# Mutating a nanobody against a hybrid cluster protein-associated redox disulfide domain

An arginine projects from a helix of the target, putting a long, positively charged side chain amid prolines, glutamines and exposed backbone. The target is the hybrid cluster protein-associated redox disulfide domain protein from Eubacteriales, possibly a single domain of it, and the binder is a nanobody. Every structure here, and every verdict on whether binding rises, falls or holds, is computed rather than measured.

Target sequence: MLTKEMTVGQVLRQYPQTVQVFLELGMHCLGCPSSTMESLEGAALTHGKKPDELIAKLNKAITTV

Starting nanobody: EVQLLESGGGEVQPGGSLRLSCAASGFTVSDSDMHWYRQAPGKQREWVSTIWDSGTIRYASSVKGRFTISRDNAKNTLYLQMSSLRAEDTAVYYCAKWDYDDDTGALTIYWGQGTLVTVKP

Folding the sequences together gives this model.
């Protein structure tokens, strides 16, 4: 179960398939600590998306693979 | 200091096979979470497969049953054995090492320069 307080890096470590979701969000520097230290909430808000929308996309990517 | 060097790419017919290699230096492959990604022209980089330091392996559904990830600890090298290749497998393939900071939750990703695989019709 993903929570909006988890970091991008925590999610990627467990679910490497989620990289596409973060790239689609606009996070082009995924290899950078500054990007992966962001919470899911922070990453969504930085890129003009609702946190719940991001989490739904992440959950879909996780269950599809 | 961390270096990843991919090789083994080339042109292949549909249904063909290739083995990609990723020679690592500056770290030990078996102590790391190691990954293959690919990027087709005009598309986002896409996850292919992971072997975690534990030896656990997972594949993207699009390649499961056709690709095999492995490592050779004596050679400090990661491999991707590709078979039953299709046109949609055409991409630059990247080896990646993930460096996770348990204290901050930050993840640093080291990428190789990539090796091109072209599946010709």
């Amino acid at each position: 179960m993903l929570t909006k307080e988890m970091t991008v890096g925590q999610v990627l470590r467990q679910y490497p398939q989620t990289v596409q979701v973060f790239l689609e969000l606009g996070m082009h520097c995924l290899g950078c600590p500054s990007s992966t230290m962001e919470s899911l909430e922070g990453a969504a808000l930085t890129h003009g998306k609702k946190p719940d929308e991001l989490i739904a996309k992440l959950n879909k990517a996780i269950t599809t693979v | 200091e961390v270096q990843l060097l991919e090789s083994g790419g080339g042109e292949v017919q549909p249904g063909g096979s290739l083995r990609l290699s990723c020679a690592a230096s500056g770290f030990t492959v078996s102590d790391s979470d190691m990954h293959w990604y690919r990027q087709a022209p005009g598309k986002q980089r896409e996850w292919v497969s992971t072997i975690w330091d534990s030896g656990t392996i997972r594949y993207a559904s699009s390649v499961k049953g056709r690709f095999t990830i492995s490592r050779d600890n004596a050679k400090n090298t990661l491999y991707l054995q590709m078979s039953s290749l299709r046109a949609e497998d055409t991409a630059v393939y990247y080896c990646a090492k993930w460096d996770y900071d348990d204290d901050t939750g930050a993840l640093t990703i080291y990428w190789g320069q990539g090796t091109l695989v072209t599946v010709k019709p």

Numbering runs sequentially along each chain and follows no antibody scheme. At the start, that arginine, target Arg13, forms salt bridges with nanobody Asp33 and Asp102. The nanobody's framework residues Tyr37 and Trp47 lie around target Pro16, while CDR3 reaches across to target Gly31, Pro33, Thr36 and Met37. Each variant mutates the best nanobody so far, which serves as the template.

## Trp52→Arg and Thr108→Arg

This pair is predicted to strengthen binding. In CDR2, Trp52 rests against target Pro16, whereas arginine hydrogen-bonds to the backbone of target Arg13 and Gln14, a natural role for a flexible side chain rich in donors. In CDR3, Arg108 settles against target Pro33, which threonine only grazes. Either mutation could be responsible, and both enter the template.

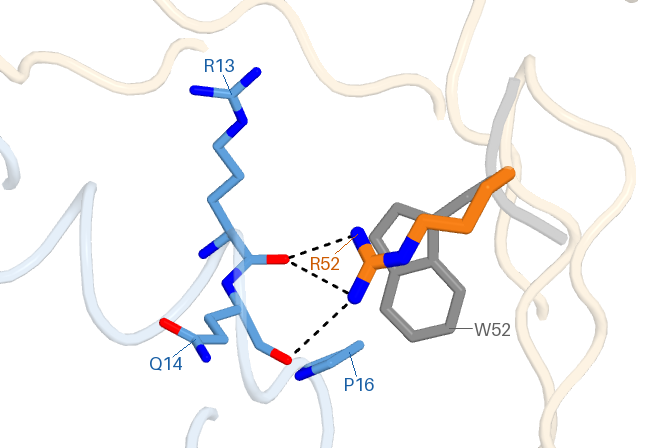
Trp52→Arg, with the old side chain in gray, the new one in orange, and target Arg13, Gln14 and Pro16 in blue. Only one of the repeated predictions is pictured each time, with dashes for its possible hydrogen bonds; the text follows the consensus of the predictions, so the two can differ.

## Arg52→Trp and Thr104→Asp

The predicted effect is strongly negative. The variant gives up the arginine that bonds to the target backbone and a CDR3 threonine that touches target Met37. No reliable bound structure emerges, so the new side chains cannot be placed.

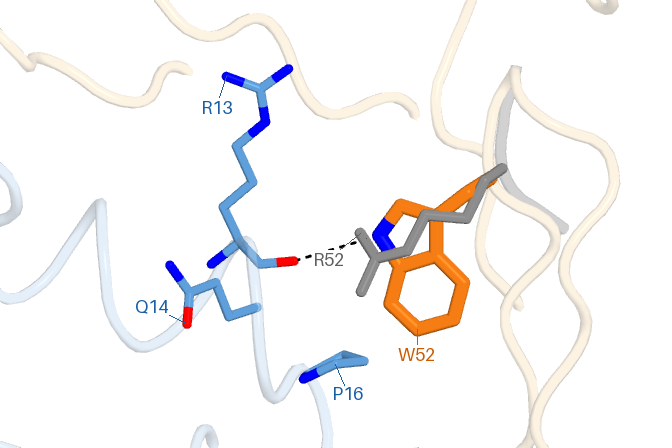
Arg52→Trp beside target Arg13, Gln14 and Pro16.

## Trp98→Arg and Gly105→Asn

These CDR3 mutations come out far behind in the prediction. In the template, Trp98 covers target Leu12, Arg13 and Pro16, and the Gly105 backbone bonds to target Thr7. A positive charge so near target Arg13 may be repelled, but the variant's docking is too uncertain to show this.

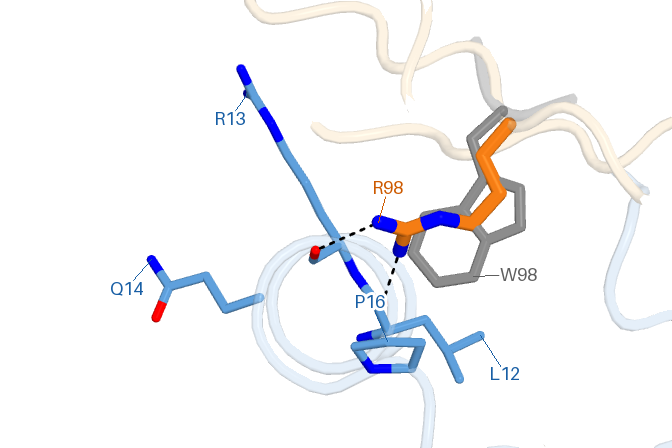
Trp98→Arg with target Leu12, Arg13, Gln14 and Pro16.

## Trp98→Gln and Ala106→Thr

Predicted binding is essentially unchanged, and the template stays. Gln98 only brushes target Leu12 and Arg13, and nanobody Tyr37 loses its hydrogen bond to the target backbone. Further along CDR3, Thr106 meets target Pro33 and Met37 as alanine does. Nanobody Leu107 gains contact with target Arg13, but the contacts do not readily explain why the losses cost so little.

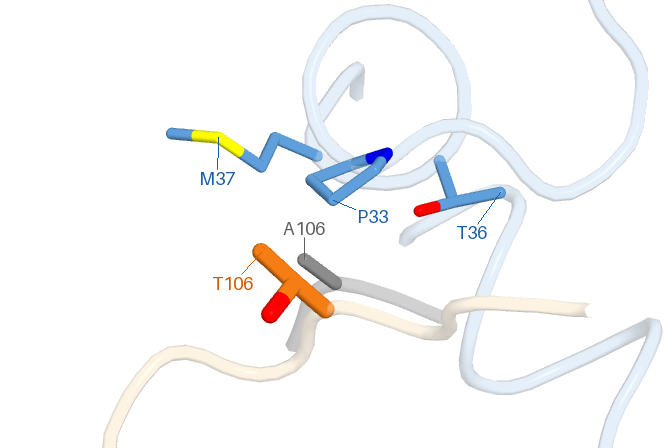
Ala106→Thr near target Pro33, Thr36 and Met37.

## Thr104→Leu and Arg108→Trp

This variant draws level in the prediction and is not kept. Leu104 takes over the contact with target Met37, and Trp108 the one with target Pro33. More hydrophobic side chains find the same partners, which suggests that there is little extra to bury here.

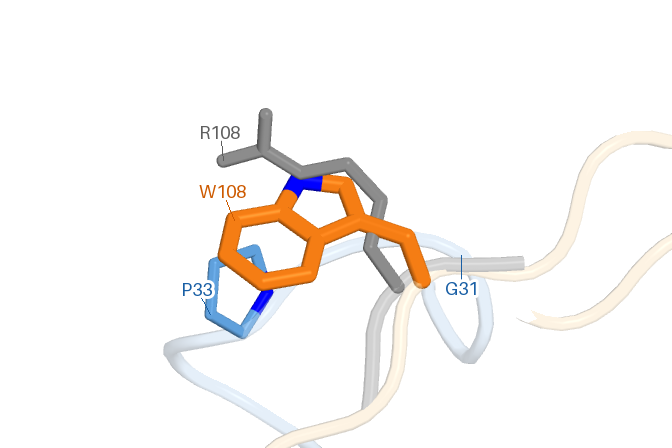
Arg108→Trp beside target Gly31 and Pro33.

## Trp98→Phe and Ala106→Gly

Together these are predicted to improve binding greatly, and the variant becomes the template. Phe98 reaches target Leu12, Arg13 and Pro16 just as tryptophan does, while Gly106 retains only a light touch on target Pro33, Thr36 and Met37. The contacts alone do not explain the gain. A smaller ring may fit more comfortably, or losing a methyl group may let the loop relax.

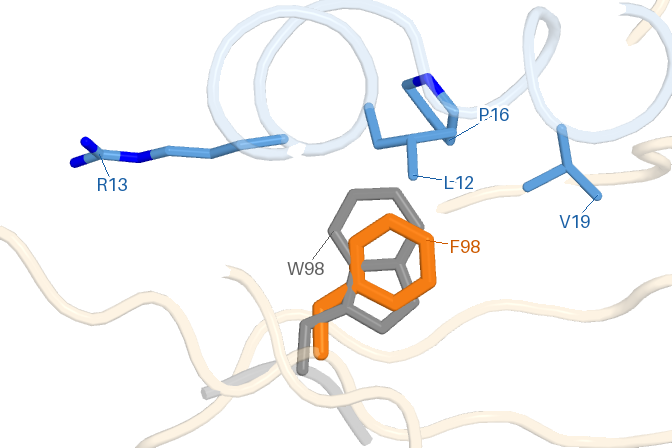
Trp98→Phe among target Leu12, Arg13, Pro16 and Val19.

## Arg52→Trp and Thr104→Asp on the Phe98 template

In this setting, the pair is predicted to weaken binding and is set aside. Trp52 lies against target Pro16 and bonds to the backbone of target Arg13, but lacks arginine's bond to target Gln14. Asp104 keeps threonine's contact with target Met37, placing a carboxylate beside a nonpolar side chain. Either could be costly.

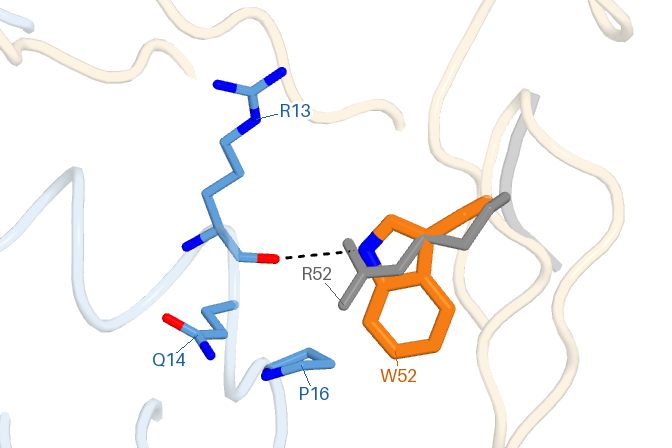
Arg52→Trp with target Arg13, Gln14 and Pro16.

## Arg58→Gln and Tyr100→Phe

The predicted effect is neutral, so the template stands. By now Arg58 in CDR2 only skims the target, and glutamine makes no lasting contact. In CDR3, Phe100 preserves tyrosine's packing against target Gly9, Gln10 and Arg13, suggesting that the ring matters more than its hydroxyl.

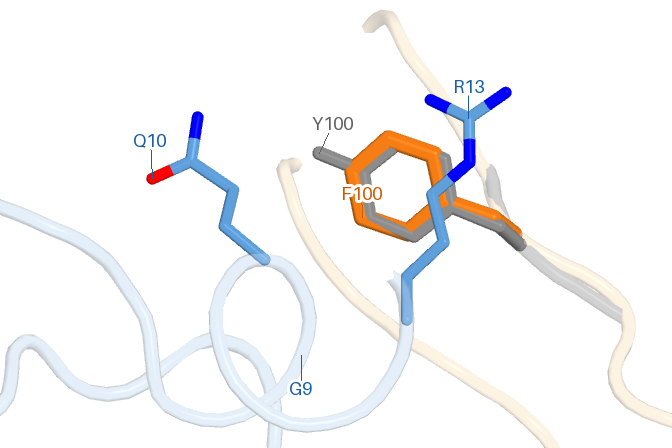
Tyr100→Phe alongside target Gly9, Gln10 and Arg13.

## Asp102→Glu and Ile109→Trp

These CDR3 mutations are predicted to impair binding severely. Glu102 keeps the charge yet loses the salt bridge to target Arg13. Isoleucine at 109 sits on target Leu30 and Gly31, whereas tryptophan extends from Gly31 to target Leu12 and Val19. Its bulk may displace its neighbors, since nanobody Phe98 leaves target Leu12 and Pro16, and Leu107 stops packing against target Thr36.

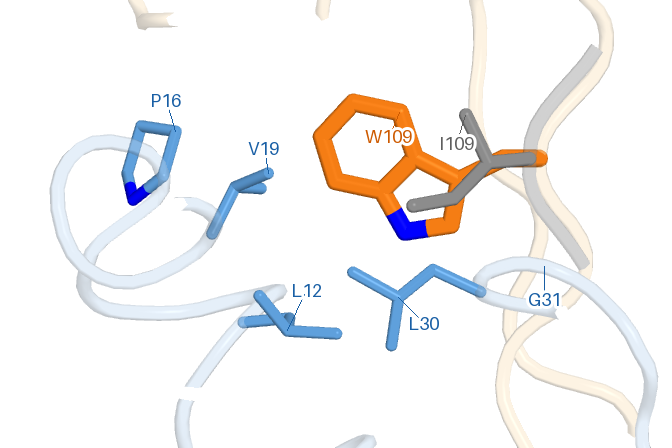
Ile109→Trp among target Leu12, Pro16, Val19, Leu30 and Gly31.

## Arg108→Ser and Ile109→Leu

The variant comes out behind in the prediction. Locally little changes: Ser108 is as peripheral as arginine, and Leu109 still meets target Leu30 and Gly31. The losses lie elsewhere in CDR3, which gives up contacts with target Gly9 and Met37 and its bond to target Thr7, perhaps through a shift of the loop.

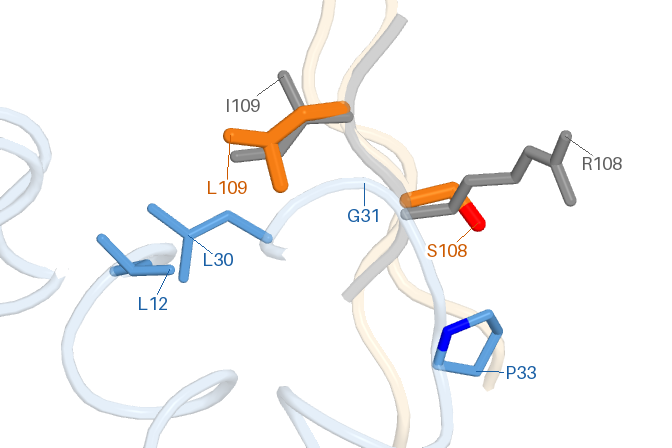
Ile109→Leu and Arg108→Ser with target Leu12, Leu30, Gly31 and Pro33.

## Gly105→Ser and Gly106→Ser

Here the predicted effect is positive, and both serines join the template. Ser105 keeps the backbone bond to target Thr7 and adds packing against target Thr7 and Gln10. Ser106 sits against target Pro33 and Met37, which glycine hardly reaches. Nanobody Ile109 regains a backbone bond to target Gly31, although some packing is lost elsewhere. Serine seems small enough to fill these gaps without crowding.

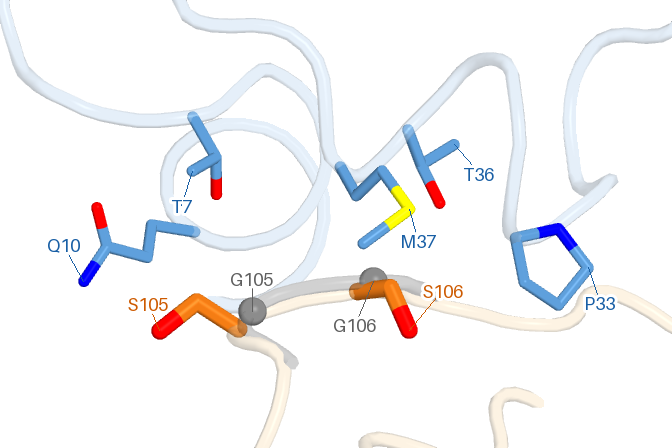
Gly105→Ser and Gly106→Ser with target Thr7, Gln10, Pro33, Thr36 and Met37.

## Asp102→Trp and Leu107→Trp

The two tryptophans are predicted to weaken binding sharply. Trp102 forfeits the salt bridge to target Arg13 and finds no stable partner. Trp107 keeps the backbone bond to target Thr36 but trades leucine's packing on target Leu12 and Thr36 for contact with Arg13. That target arginine now pairs with nanobody Asp33 and lies close to nanobody Arg52, where like charges may repel.

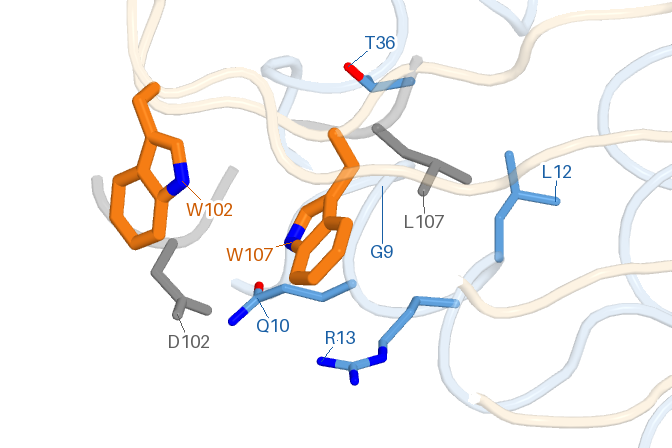
Leu107→Trp and Asp102→Trp with target Gly9, Gln10, Leu12, Arg13 and Thr36.

## Arg52→Tyr and Phe98→Asp

This combination falls behind the template in the prediction. Tyr52 offers only glancing contact in place of arginine's bonds to the target backbone. Asp98 abandons the ring's packing on target Arg13 and Pro16 and forms no salt bridge in return. An opposite charge apparently helps little unless it is positioned to pair.

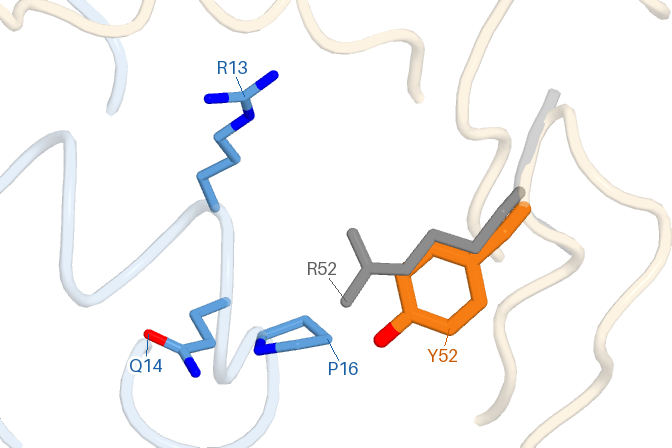
Arg52→Tyr near target Arg13, Gln14 and Pro16.

## Tyr100→Trp and Ser106→Thr

Enlarging both residues is predicted to impair binding. Trp100 covers the same target residues as tyrosine, while Thr106 holds target Met37 but lets go of Pro33. The salt bridge from Asp102 to target Arg13 disappears, as does the bond from Ser105 to target Thr7, so the added bulk may unseat the loop between the mutations.

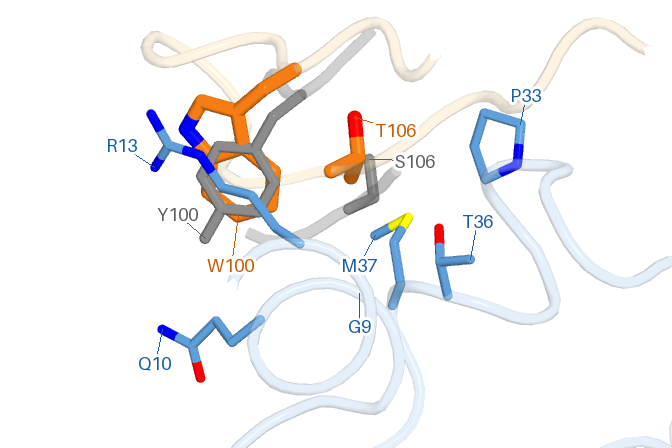
Tyr100→Trp and Ser106→Thr with target Gly9, Gln10, Arg13, Pro33, Thr36 and Met37.

## Ser105→Asp and Ser106→Ile

Replacing the serines has a negative predicted effect. Asp105 loses the backbone bond to target Thr7 and scarcely reaches the surface. Ile106 still contacts target Pro33 and Met37, but nanobody Arg108 slips off that proline. This stretch of CDR3 probably has little room to spare.

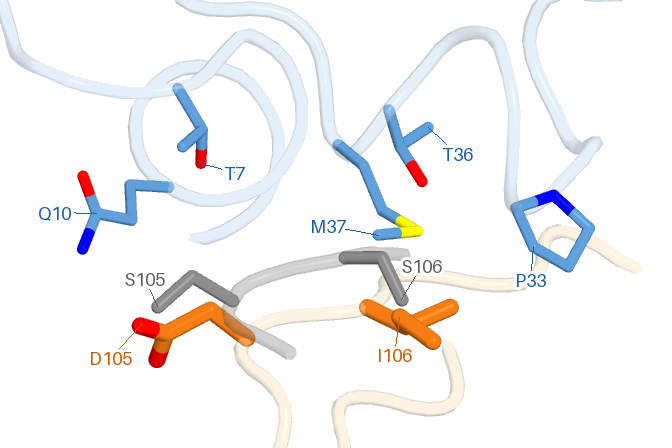
Ser105→Asp and Ser106→Ile with target Thr7, Gln10, Pro33, Thr36 and Met37.

## Arg52→Tyr and Ser106→Asp

The prediction puts this variant far behind. Tyr52 again lacks the bonds to the backbone of target Arg13 and Gln14. Asp106 keeps serine's packing and even adds a hydrogen bond to target Thr36, but its neighbor Ser105 detaches from target Thr7. The new bond may not repay those losses or the cost of stripping water from a carboxylate.

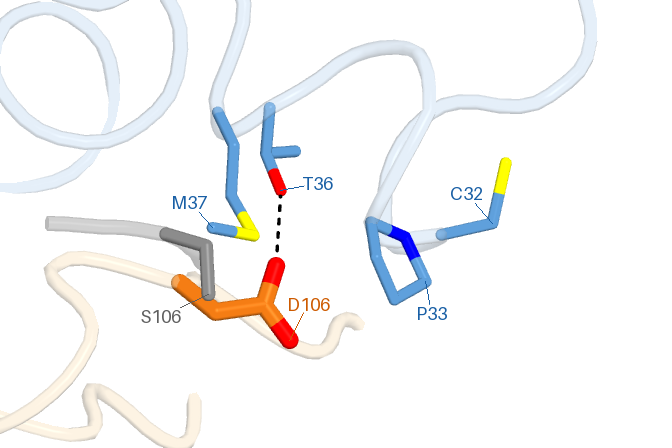
Ser106→Asp beside target Cys32, Pro33, Thr36 and Met37.

## Ser105→Thr and Leu107→Gln

Binding is predicted to weaken greatly with this pair. Thr105 leaves target Thr7 and Gln10 and merely grazes target Pro33. Gln107 retains the backbone bond to target Thr36 but none of leucine's packing on target Gly9, Leu12 and Thr36. A polar amide is probably a poor match for that largely nonpolar patch, though threonine may share the blame.

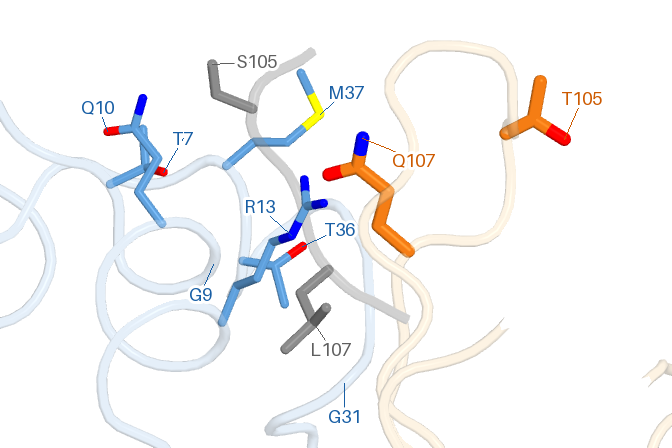
Leu107→Gln and Ser105→Thr with target Thr7, Gly9, Gln10, Arg13, Gly31, Thr36 and Met37.

## Arg52→Trp and Ser105→Gly

Restoring these starting residues is predicted to impair binding, so the template is retained. Trp52 again exchanges the bond to target Gln14 for contact with target Pro16. Gly105 keeps its backbone bond to target Thr7 but has no side chain to lay against that residue or target Gln10. Both losses plausibly contribute.

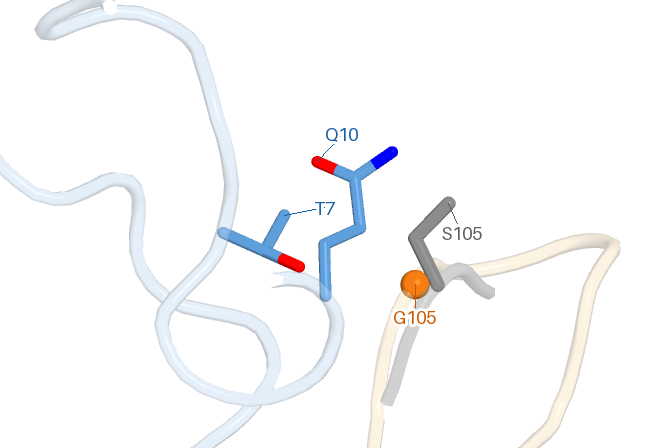
Ser105→Gly beside target Thr7 and Gln10.

## The final design

The best design overall is the variant that introduces the two serines. Relative to the start it carries Trp52→Arg, Trp98→Phe, Gly105→Ser, Ala106→Ser and Thr108→Arg, and it comes out far ahead in the prediction, with a confidently modelled interface.

Final nanobody: EVQLLESGGGEVQPGGSLRLSCAASGFTVSDSDMHWYRQAPGKQREWVSTIRDSGTIRYASSVKGRFTISRDNAKNTLYLQMSSLRAEDTAVYYCAKFDYDDDTSSLRIYWGQGTLVTVKP

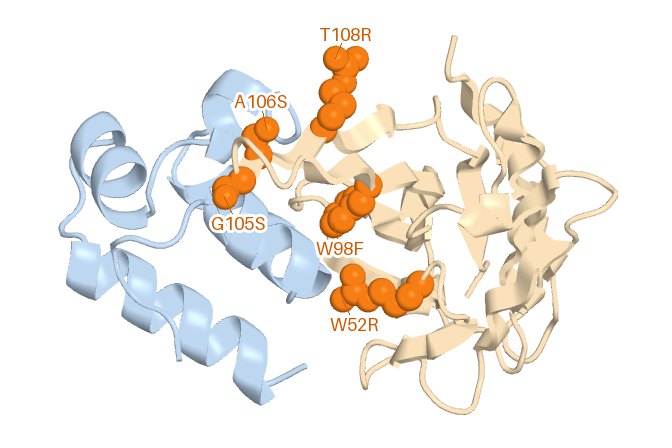
The whole final complex, with the target in pale blue, the nanobody in pale orange and the side chains that differ from the start as orange spheres.

## What this target wants from a binder

The predictions favor a binder that surrounds target Arg13, with Phe98 and a tyrosine or phenylalanine at 100 packed against it, Asp102 pairing with its charge, and Arg52 bonding to its backbone and that of target Gln14. Beside them, nanobody His35, Tyr37 and Trp47, never mutated here, enclose target Pro16.

Further along CDR3, the predictions favor small residues at 105 and 106, with a pair of serines doing best, then leucine at 107 against target Gly9, Leu12 and Thr36, and isoleucine at 109. This arrangement lets the loop's backbone bond to target Thr7, Thr36 and Gly31. Nanobody positions 58, 104 and 108 look more permissive, accepting glutamine, leucine and tryptophan respectively.

The predictions disfavor variants with a charge at 98, an aromatic at 52, aspartate at 104, 105 or 106, anything larger than serine at 105, glutamine at 107, or tryptophan at 100, 102, 107 or 109. Even the conservative Asp102→Glu and Ile109→Leu appear only in variants that fall behind. Because the mutations come in pairs, each single-position preference is an inference, but together they point to side chains that fit closely while leaving those backbone bonds intact.